# Interface mutations in a minibinder against a Halieaceae PepSY-family protein

The target was a peptidase propeptide and YPEB domain protein from Halieaceae, and the sequence used may represent a single domain of it.

Target sequence: MKLILRSMLLLTLTTPISVLMAHDDHGVISEDAAVQIANKTVKQMTFKDMGFQVGQLDSGWKSVSIENIDVVDSKDGFYVVSVTNKSAQEMVYLKIGMKGNVIEARGTNDF

Starting binder, 80 residues: SEEEDRELARLRRELRRLKRGGSAAAIDRFKDRLYRASGGLLTPREIERLRRAMMAGDFLAVEIAIDYIEEKHAAARARQ

Folding the sequences together gives this model.
Amino acid sequence: MKLILRSMLLLTLTTPISVLMAHDDHGVISEDAAVQIANKTVKQMTFKDMGFQVGQLDSGWKSVSIENIDVVDSKDGFYVVSVTNKSAQEMVYLKIGMKGNVIEARGTNDF
Amino acid sequence: SEEEDRELARLRRELRRLKRGGSAAAIDRFKDRLYRASGGLLTPREIERLRRAMMAGDFLAVEIAIDYIEEKHAAARARQ
């Protein structure tokens, strides 16, 4: 019987990442996945108007660091994710459904 | 389409070459290819913004646009 403890430790290191990214409740995304989606969406909004309240974002938003993206609320059916542009001293809040669909983006958190 | 997706892969390779010193003419040709490969996902105004970004040395904007197009194409296939 080799290293069951080491196998469990390796599975633990791999499993937490996998579990965090792919939660086992019928496709509900993790908070980390919501952060990744927010990062991608804000950058896309610098060249494409997606019809959200904030409109198209200035090109400086494509440089926002993922460390400035935080899940700030978890409500029935969606996350609220803040994205901070420190250079511009501005924030955008994204409403992201539990399946990863971006529903709305506003300059204030009034979701 | 599958052909548009193959063209997008070719465009990613060409983008690497442009980053190392593409001419204005090469950027214009790239912009036209990208517009066609987008399958209607980019408007003329949007592709012009991307052309100007490349002229200013901002190739990250184009990488983000290609990712967007590929995501939408994959989603469309999943609905088949």

The site combined an aromatic side chain with several lysines. Target residues K40, K43, Q44, F47 and K62 lay in helices, and K48 and Q56 in loops. The binder faced them with helices 3 and 4 and nearby loops. All structures and binding effects were computed rather than measured, and they may be mistaken. Each variant was made from and compared with the current lead, initially the starting binder.

(1) E46D and E71A were introduced together. Binder E46, in helix 3, had packed against target K48 and formed a salt bridge with it, while E71, in helix 4, had a salt bridge to target K40 and a hydrogen bond to Q44. The prediction suggested that the pair may render the binder far less potent at binding than the current lead. No reliable binding geometry emerged. Shortening one acid and removing the other may have disrupted both salt bridges, but their effects were not separated.

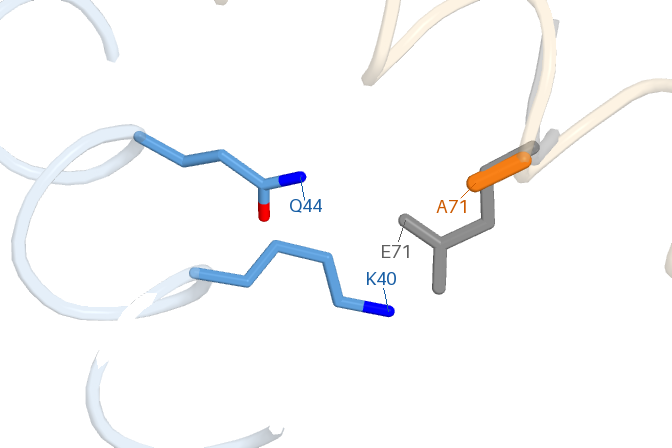
E71A near target K40 and Q44, overlaid on the earlier pose, with the old side chain gray, the new one orange and target residues blue. Each close-up shows one of several predicted models, with close polar atoms joined by dashes; the text goes by what most predictions agree on, which may be fewer bonds.

(2) L50M replaced a helix 3 leucine that rested against target F47. Introduced into the binder, it gave a predicted affinity that was compromised. The binder's placement became uncertain. Methionine is also hydrophobic, but its flexible, unbranched chain may have supported the aromatic ring less well.

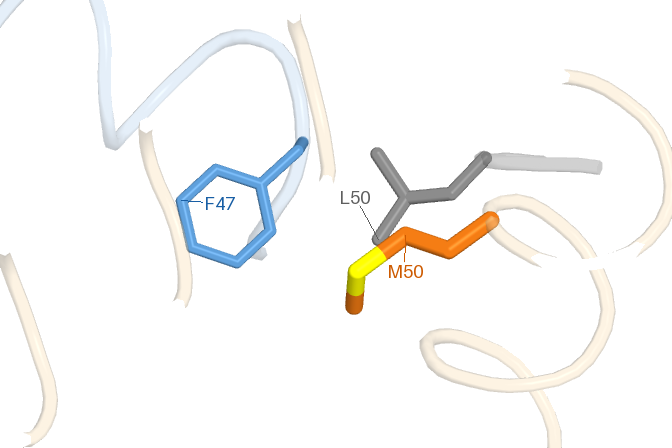
L50M beside target F47.

(3) L50I and A65Q altered two binder residues that touched target F47, from helices 3 and 4 respectively. The model output was severely impaired binding, with no dependable arrangement of the complex. Glutamine may have crowded F47 with a polar group, or the β-branched isoleucine may have fitted poorly. Either mutation could have been responsible.

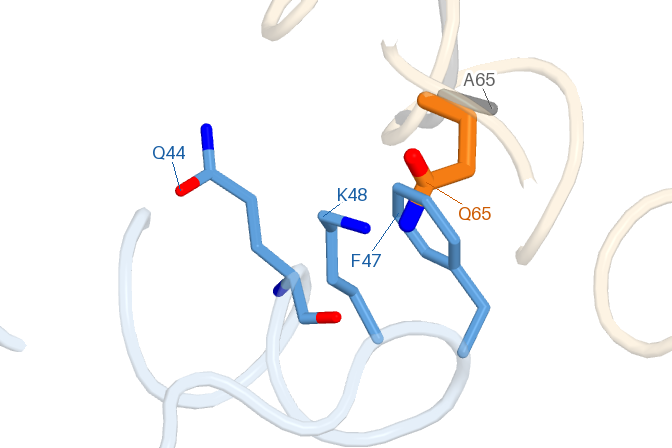
A65Q overlaid on the earlier pose, with target Q44, F47 and K48.

(4) E46R reversed the charge of the helix 3 glutamate paired with target K48. With this mutation, the binder ended up binding far worse in the prediction and could not be placed reliably. Arginine probably replaced an attraction to the lysine with a repulsion.

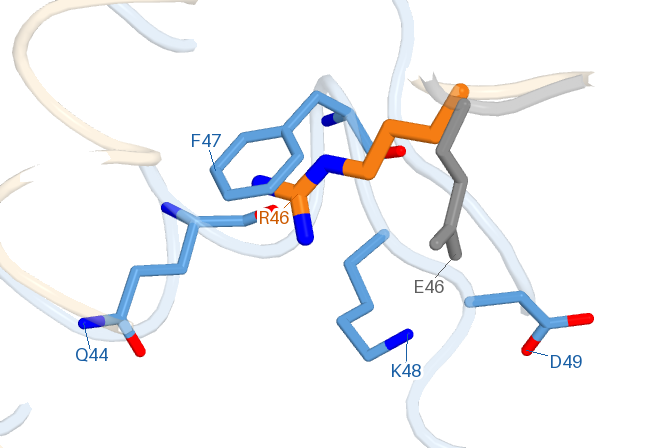
E46R overlaid on the earlier pose, with target Q44, F47, K48 and D49.

(5) Y68Q removed the helix 4 aromatic ring that lay against target Q44, F47 and K48. Predicted affinity for the variant went down sharply, and its binding mode was unresolved. The smaller, polar glutamine presumably could not supply the broad surface with which tyrosine spanned these residues.

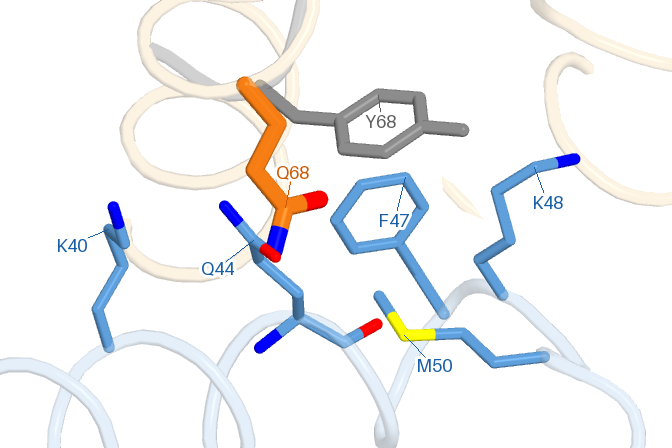
Y68Q overlaid on the earlier pose, with target K40, Q44, F47, K48 and M50.

(6) L60W enlarged a helix 4 residue in contact with target K62. The calculation indicated that it may leave the binder less potent at binding than the current lead. The complex was too uncertain for contacts to be assigned. Leucine can lie along the hydrocarbon part of a lysine, and the bulky, rigid indole may have matched that narrow surface less well.

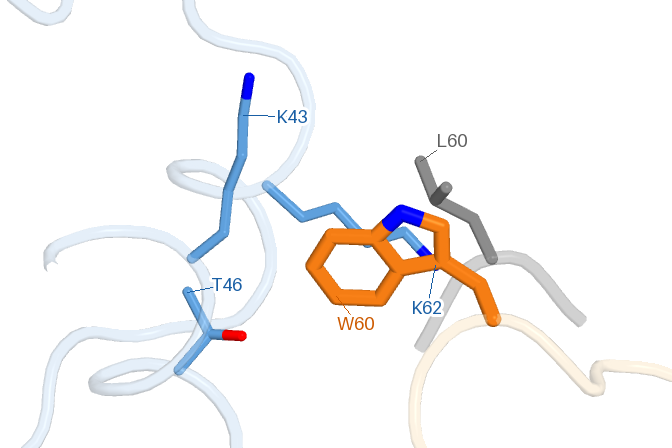
L60W with target K43, T46 and K62.

(7) E71H replaced the helix 4 acid that engaged target K40 and Q44. Once introduced, it gave a computed affinity that was greatly compromised, and no well-defined complex was obtained. Histidine is mostly uncharged at neutral pH, so loss of the salt bridge to K40 was a likely cause.

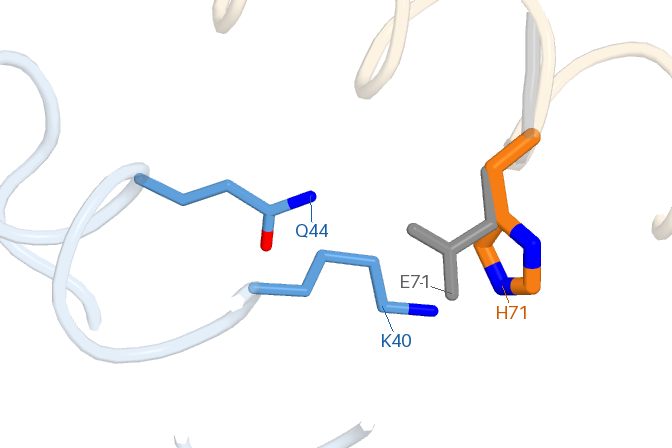
E71H overlaid on the earlier pose, with target K40 and Q44.

(8) E46D shortened the binder's partner for target K48, and A61N put an amide in place of a helix 4 alanine that touched target K62. The model returned impaired binding and left the binder's orientation in doubt. Reduced reach at position 46 or added polarity at position 61 could have contributed, but neither mutation was examined alone.

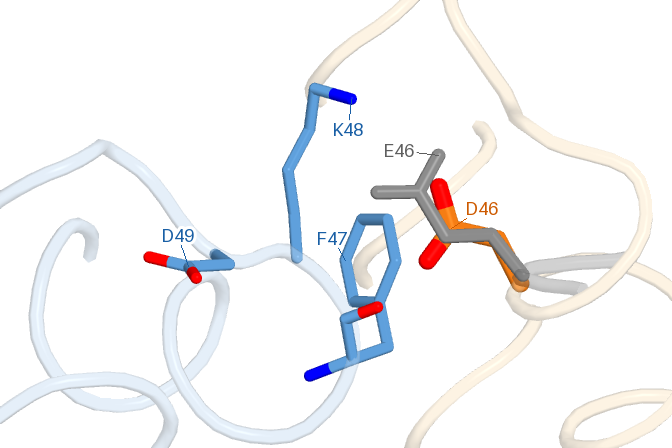
E46D overlaid on the earlier pose, with target F47, K48 and D49.

(9) Y68E placed an acid where the binder's tyrosine had met target Q44, F47 and K48. The binder was predicted to end up binding much worse, with no trustworthy position on the target. As with glutamine, loss of the ring's packing was a plausible cause, and a negative charge near the target lysines apparently did not compensate.

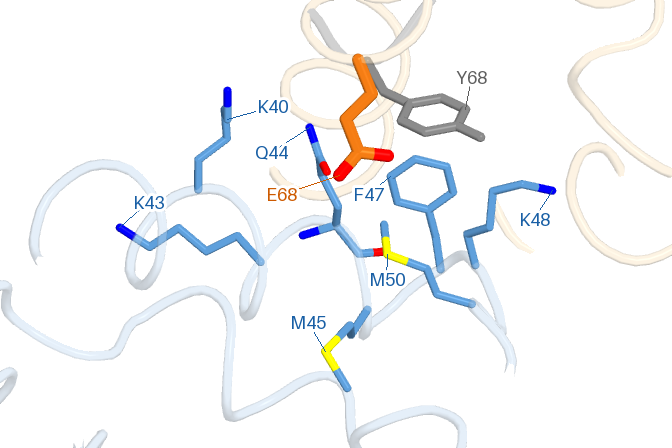
Y68E overlaid on the earlier pose, with target K40, K43, Q44, M45, F47, K48 and M50.

(10) E71D removed one methylene from the helix 4 acid that bonded to target K40 and Q44. Predicted affinity went up substantially, and the variant became the current lead. D71 kept both interactions while the binder shifted on the target, so that binder E46 no longer packed against target K48, nor binder I64 against target F47. The shorter acid may have held the same partners with less flexibility or allowed a better overall seating, although the contacts alone did not explain so large a gain.

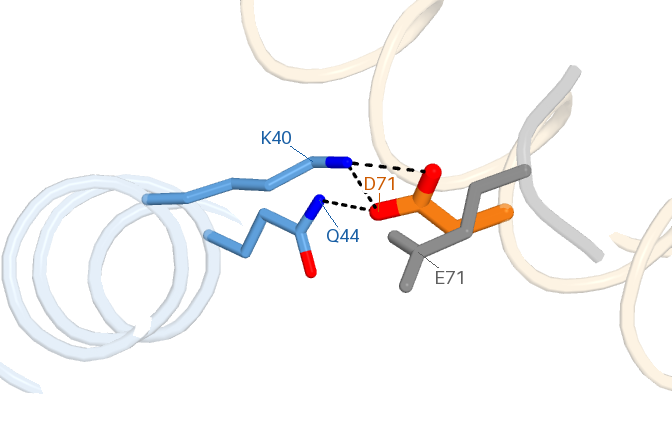
E71D with target K40 and Q44.

(11) L60E, made in the lead now carrying D71, replaced the leucine lying against target K62. According to the model, it may make the binder less potent at binding. E60 still touched K62 but formed no salt bridge, and the binder moved on the target. This position seemed to favor nonpolar contact with the lysine's chain over a complementary charge.

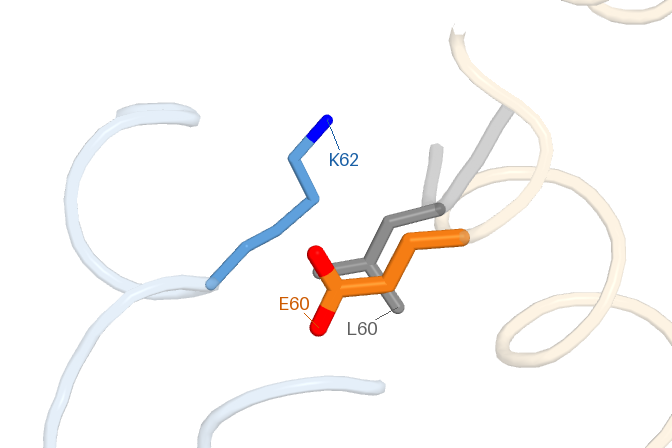
L60E beside target K62.

(12) L60A trimmed the same leucine, next to target K62, to a methyl group. In the binder, it gave an expected affinity that was reduced. A60 remained in contact with K62, and binder Y68 gained a contact with target M50. Alanine probably buried less surface. Taken with the tryptophan and glutamate variants, this suggested a preference for a medium-sized hydrophobic side chain.

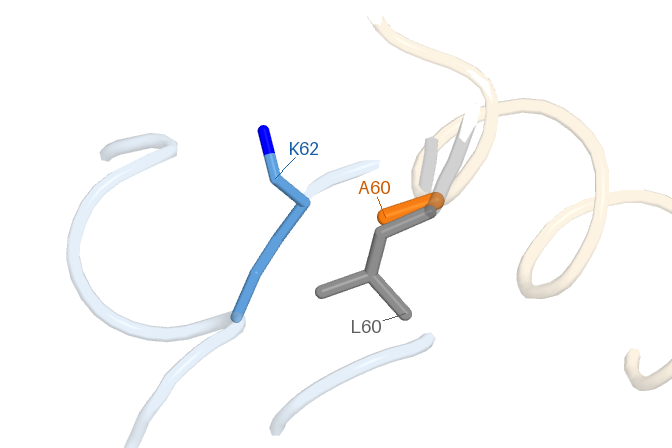
L60A beside target K62.

(13) E46F substituted an aromatic ring for the helix 3 glutamate, which in the current lead retained its salt bridge to target K48. The model output was strongly impaired binding, without a credible docked arrangement. Since both a neutral and a positive replacement had fared poorly, loss of the carboxylate was the simplest shared explanation.

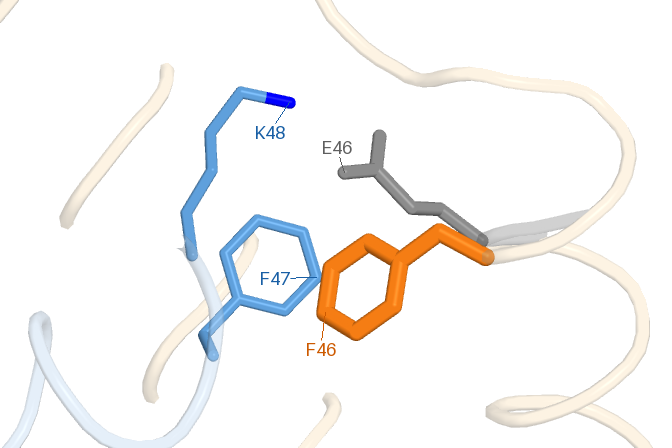
E46F overlaid on the earlier pose, with target F47 and K48.

(14) I64R changed a helix 4 isoleucine that sat against target K43, Q44 and K62. With arginine there, the binder ended up binding far worse in the calculation, and its contacts could not be established. The mutation probably sacrificed compact hydrophobic packing while bringing a positive charge close to the lysines.

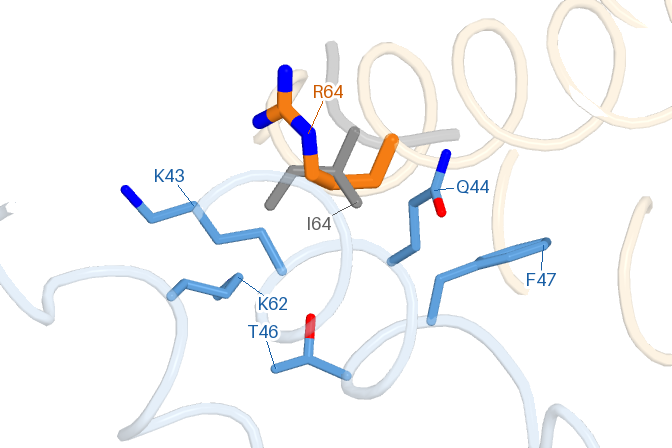
I64R with target K43, Q44, T46, F47 and K62.

(15) E46A removed the acid paired with target K48, and D58E lengthened a binder loop aspartate that formed a salt bridge with target K62. Predicted affinity fell steeply, and the binding geometry was indeterminate. The result agreed with the other losses of negative charge at position 46, although a contribution from D58E could not be excluded.

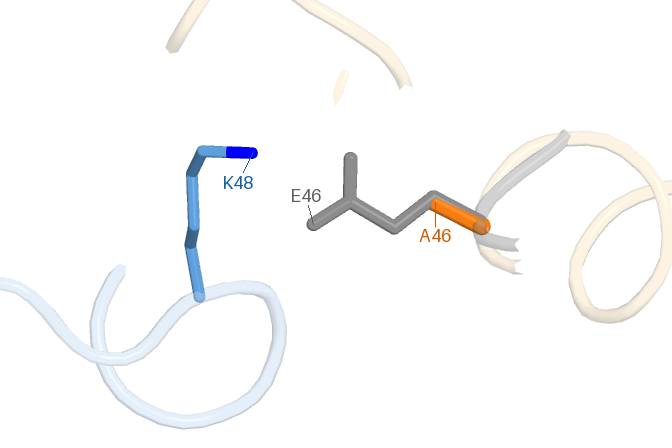
E46A overlaid on the earlier pose, with target K48.

(16) L41F and E70D were combined. Binder L41, in a loop, had made a backbone hydrogen bond to target K48, whereas E70, in helix 4, had no persistent target contact. The prediction was that the pair may render the binder more potent at binding, and both mutations joined the current lead. F41 kept the backbone bond, and D70 likewise lacked a steady partner. Binder E46 regained its packing against target K48 and formed a hydrogen bond to the backbone of target D49, despite approaching that residue's like charge. Binder Y68 lost contact with target F47, and binder D71 lost its hydrogen bond to target Q44. The benefit was presumably indirect and could not be assigned to either mutation.

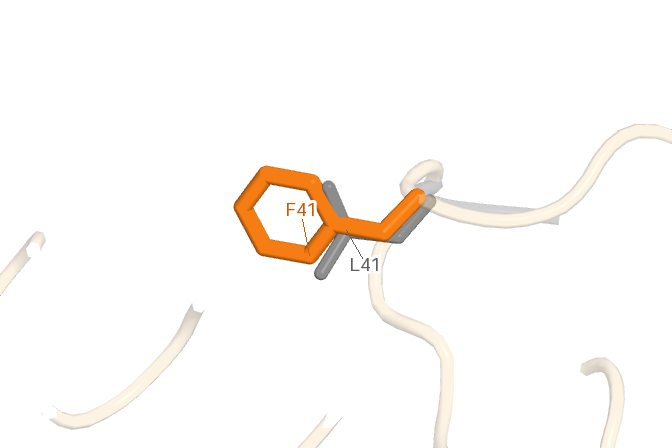
L41F, with the old binder overlaid on the new pose and no target residue near enough to draw.

(17) Y68F removed the hydroxyl from the binder tyrosine, which now lay against target Q44 and K48. Introduced into the current lead, it gave a modelled affinity that was severely compromised. F68 nevertheless retained both contacts and also reached target F47 and M50, so the contacts did not account for the loss. The hydroxyl may have suited the polar surroundings, and an aromatic ring alone appeared insufficient.

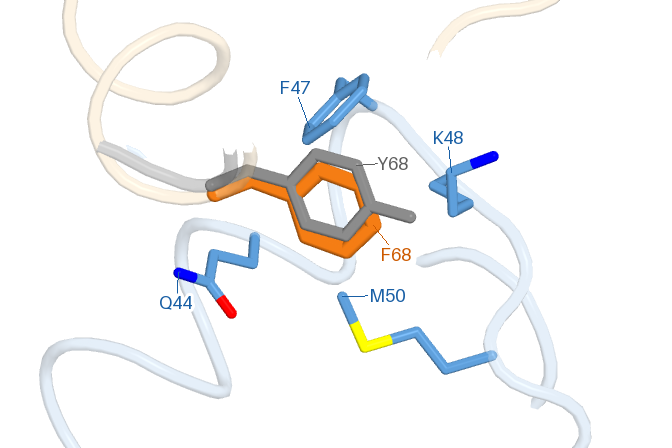
Y68F with target Q44, F47, K48 and M50, the old binder overlaid on the new pose.

(18) L50M was made again, this time in the lead carrying F41, D70 and D71, where the leucine still touched target F47. The model reported greatly impaired binding. The methionine kept that contact, binder Y68 gained packing against target F47 and M50, and binder D71 recovered its hydrogen bond to target Q44. However, binder E46 lost its packing against target K48 and its close approach to D49, including the backbone bond. Losses in both backgrounds suggested that leucine's shape mattered, perhaps for seating helix 3.

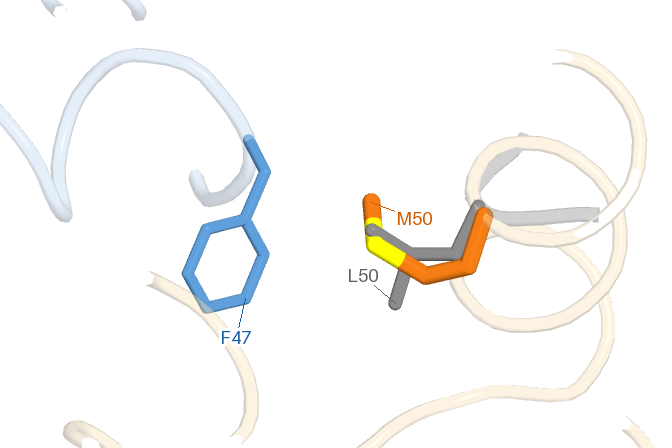
L50M beside target F47, the old binder overlaid on the new pose.

(19) A61I enlarged the helix 4 alanine that touched target K62. Predicted affinity went up, and the variant became the current lead. I61 packed against target T46 and F47 instead, while binder D58 regained packing against target K62 and binder Y68 against target F47. The larger nonpolar side chain probably filled space beside F47 that alanine could not reach, and for which the polar asparagine of variant 8 may have been ill suited.

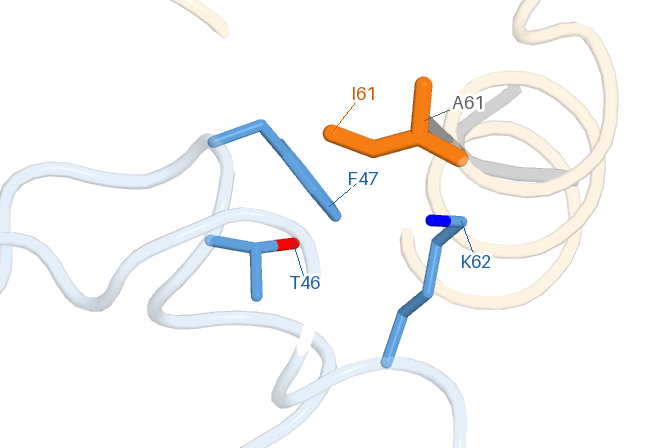
A61I with target T46, F47 and K62.

The best design overall was variant 19, which carried L41F, A61I, E70D and E71D. It was predicted to bind far better than the starting binder, and its interface was modelled with confidence.

Final binder sequence: SEEEDRELARLRRELRRLKRGGSAAAIDRFKDRLYRASGGFLTPREIERLRRAMMAGDFLIVEIAIDYIDDKHAAARARQ

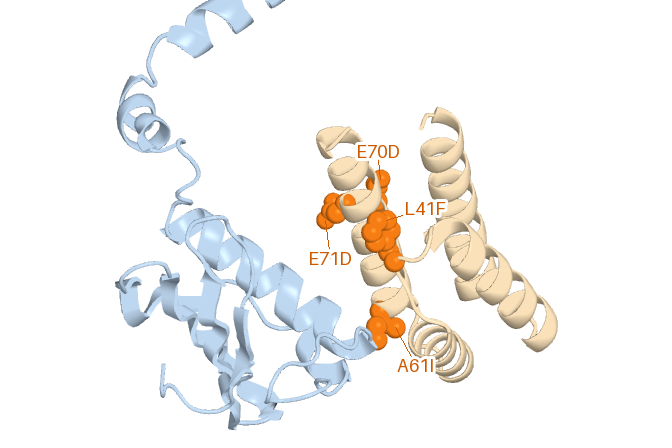
The final complex, with the target pale blue, the binder pale orange and the side chains that differ from the start as orange spheres.

Taken together, the predictions favored a binder that surrounded target F47 with closely fitting hydrophobic groups, supplied by L42, L50, I61, I64, A65 and Y68. Leucine was preferred to methionine at position 50, isoleucine to alanine at 61, and tyrosine to phenylalanine, glutamine or glutamate at 68. At binder position 60, against target K62, leucine surpassed larger, smaller and acidic replacements.

Around this core, the predictions favored acids facing the target lysines: binder E46 against K48, D58 against K62 and D71 against K40, with aspartate much preferred to glutamate at position 71. Binder R45 and R49 formed salt bridges with target D49 in the final model, and R49 also engaged target F47 and Q56, but neither arginine was varied. Binder F41 and D70 were supported only as a pair.

The predictions argued against removing the negative charge at binder position 46 or 71, placing arginine among the target lysines at position 46 or 64, and trading hydrophobic packing for polar side chains. Additional contacts did not by themselves signal better predicted binding, and mutations as conservative as E71D, Y68F and L50M had large computed effects.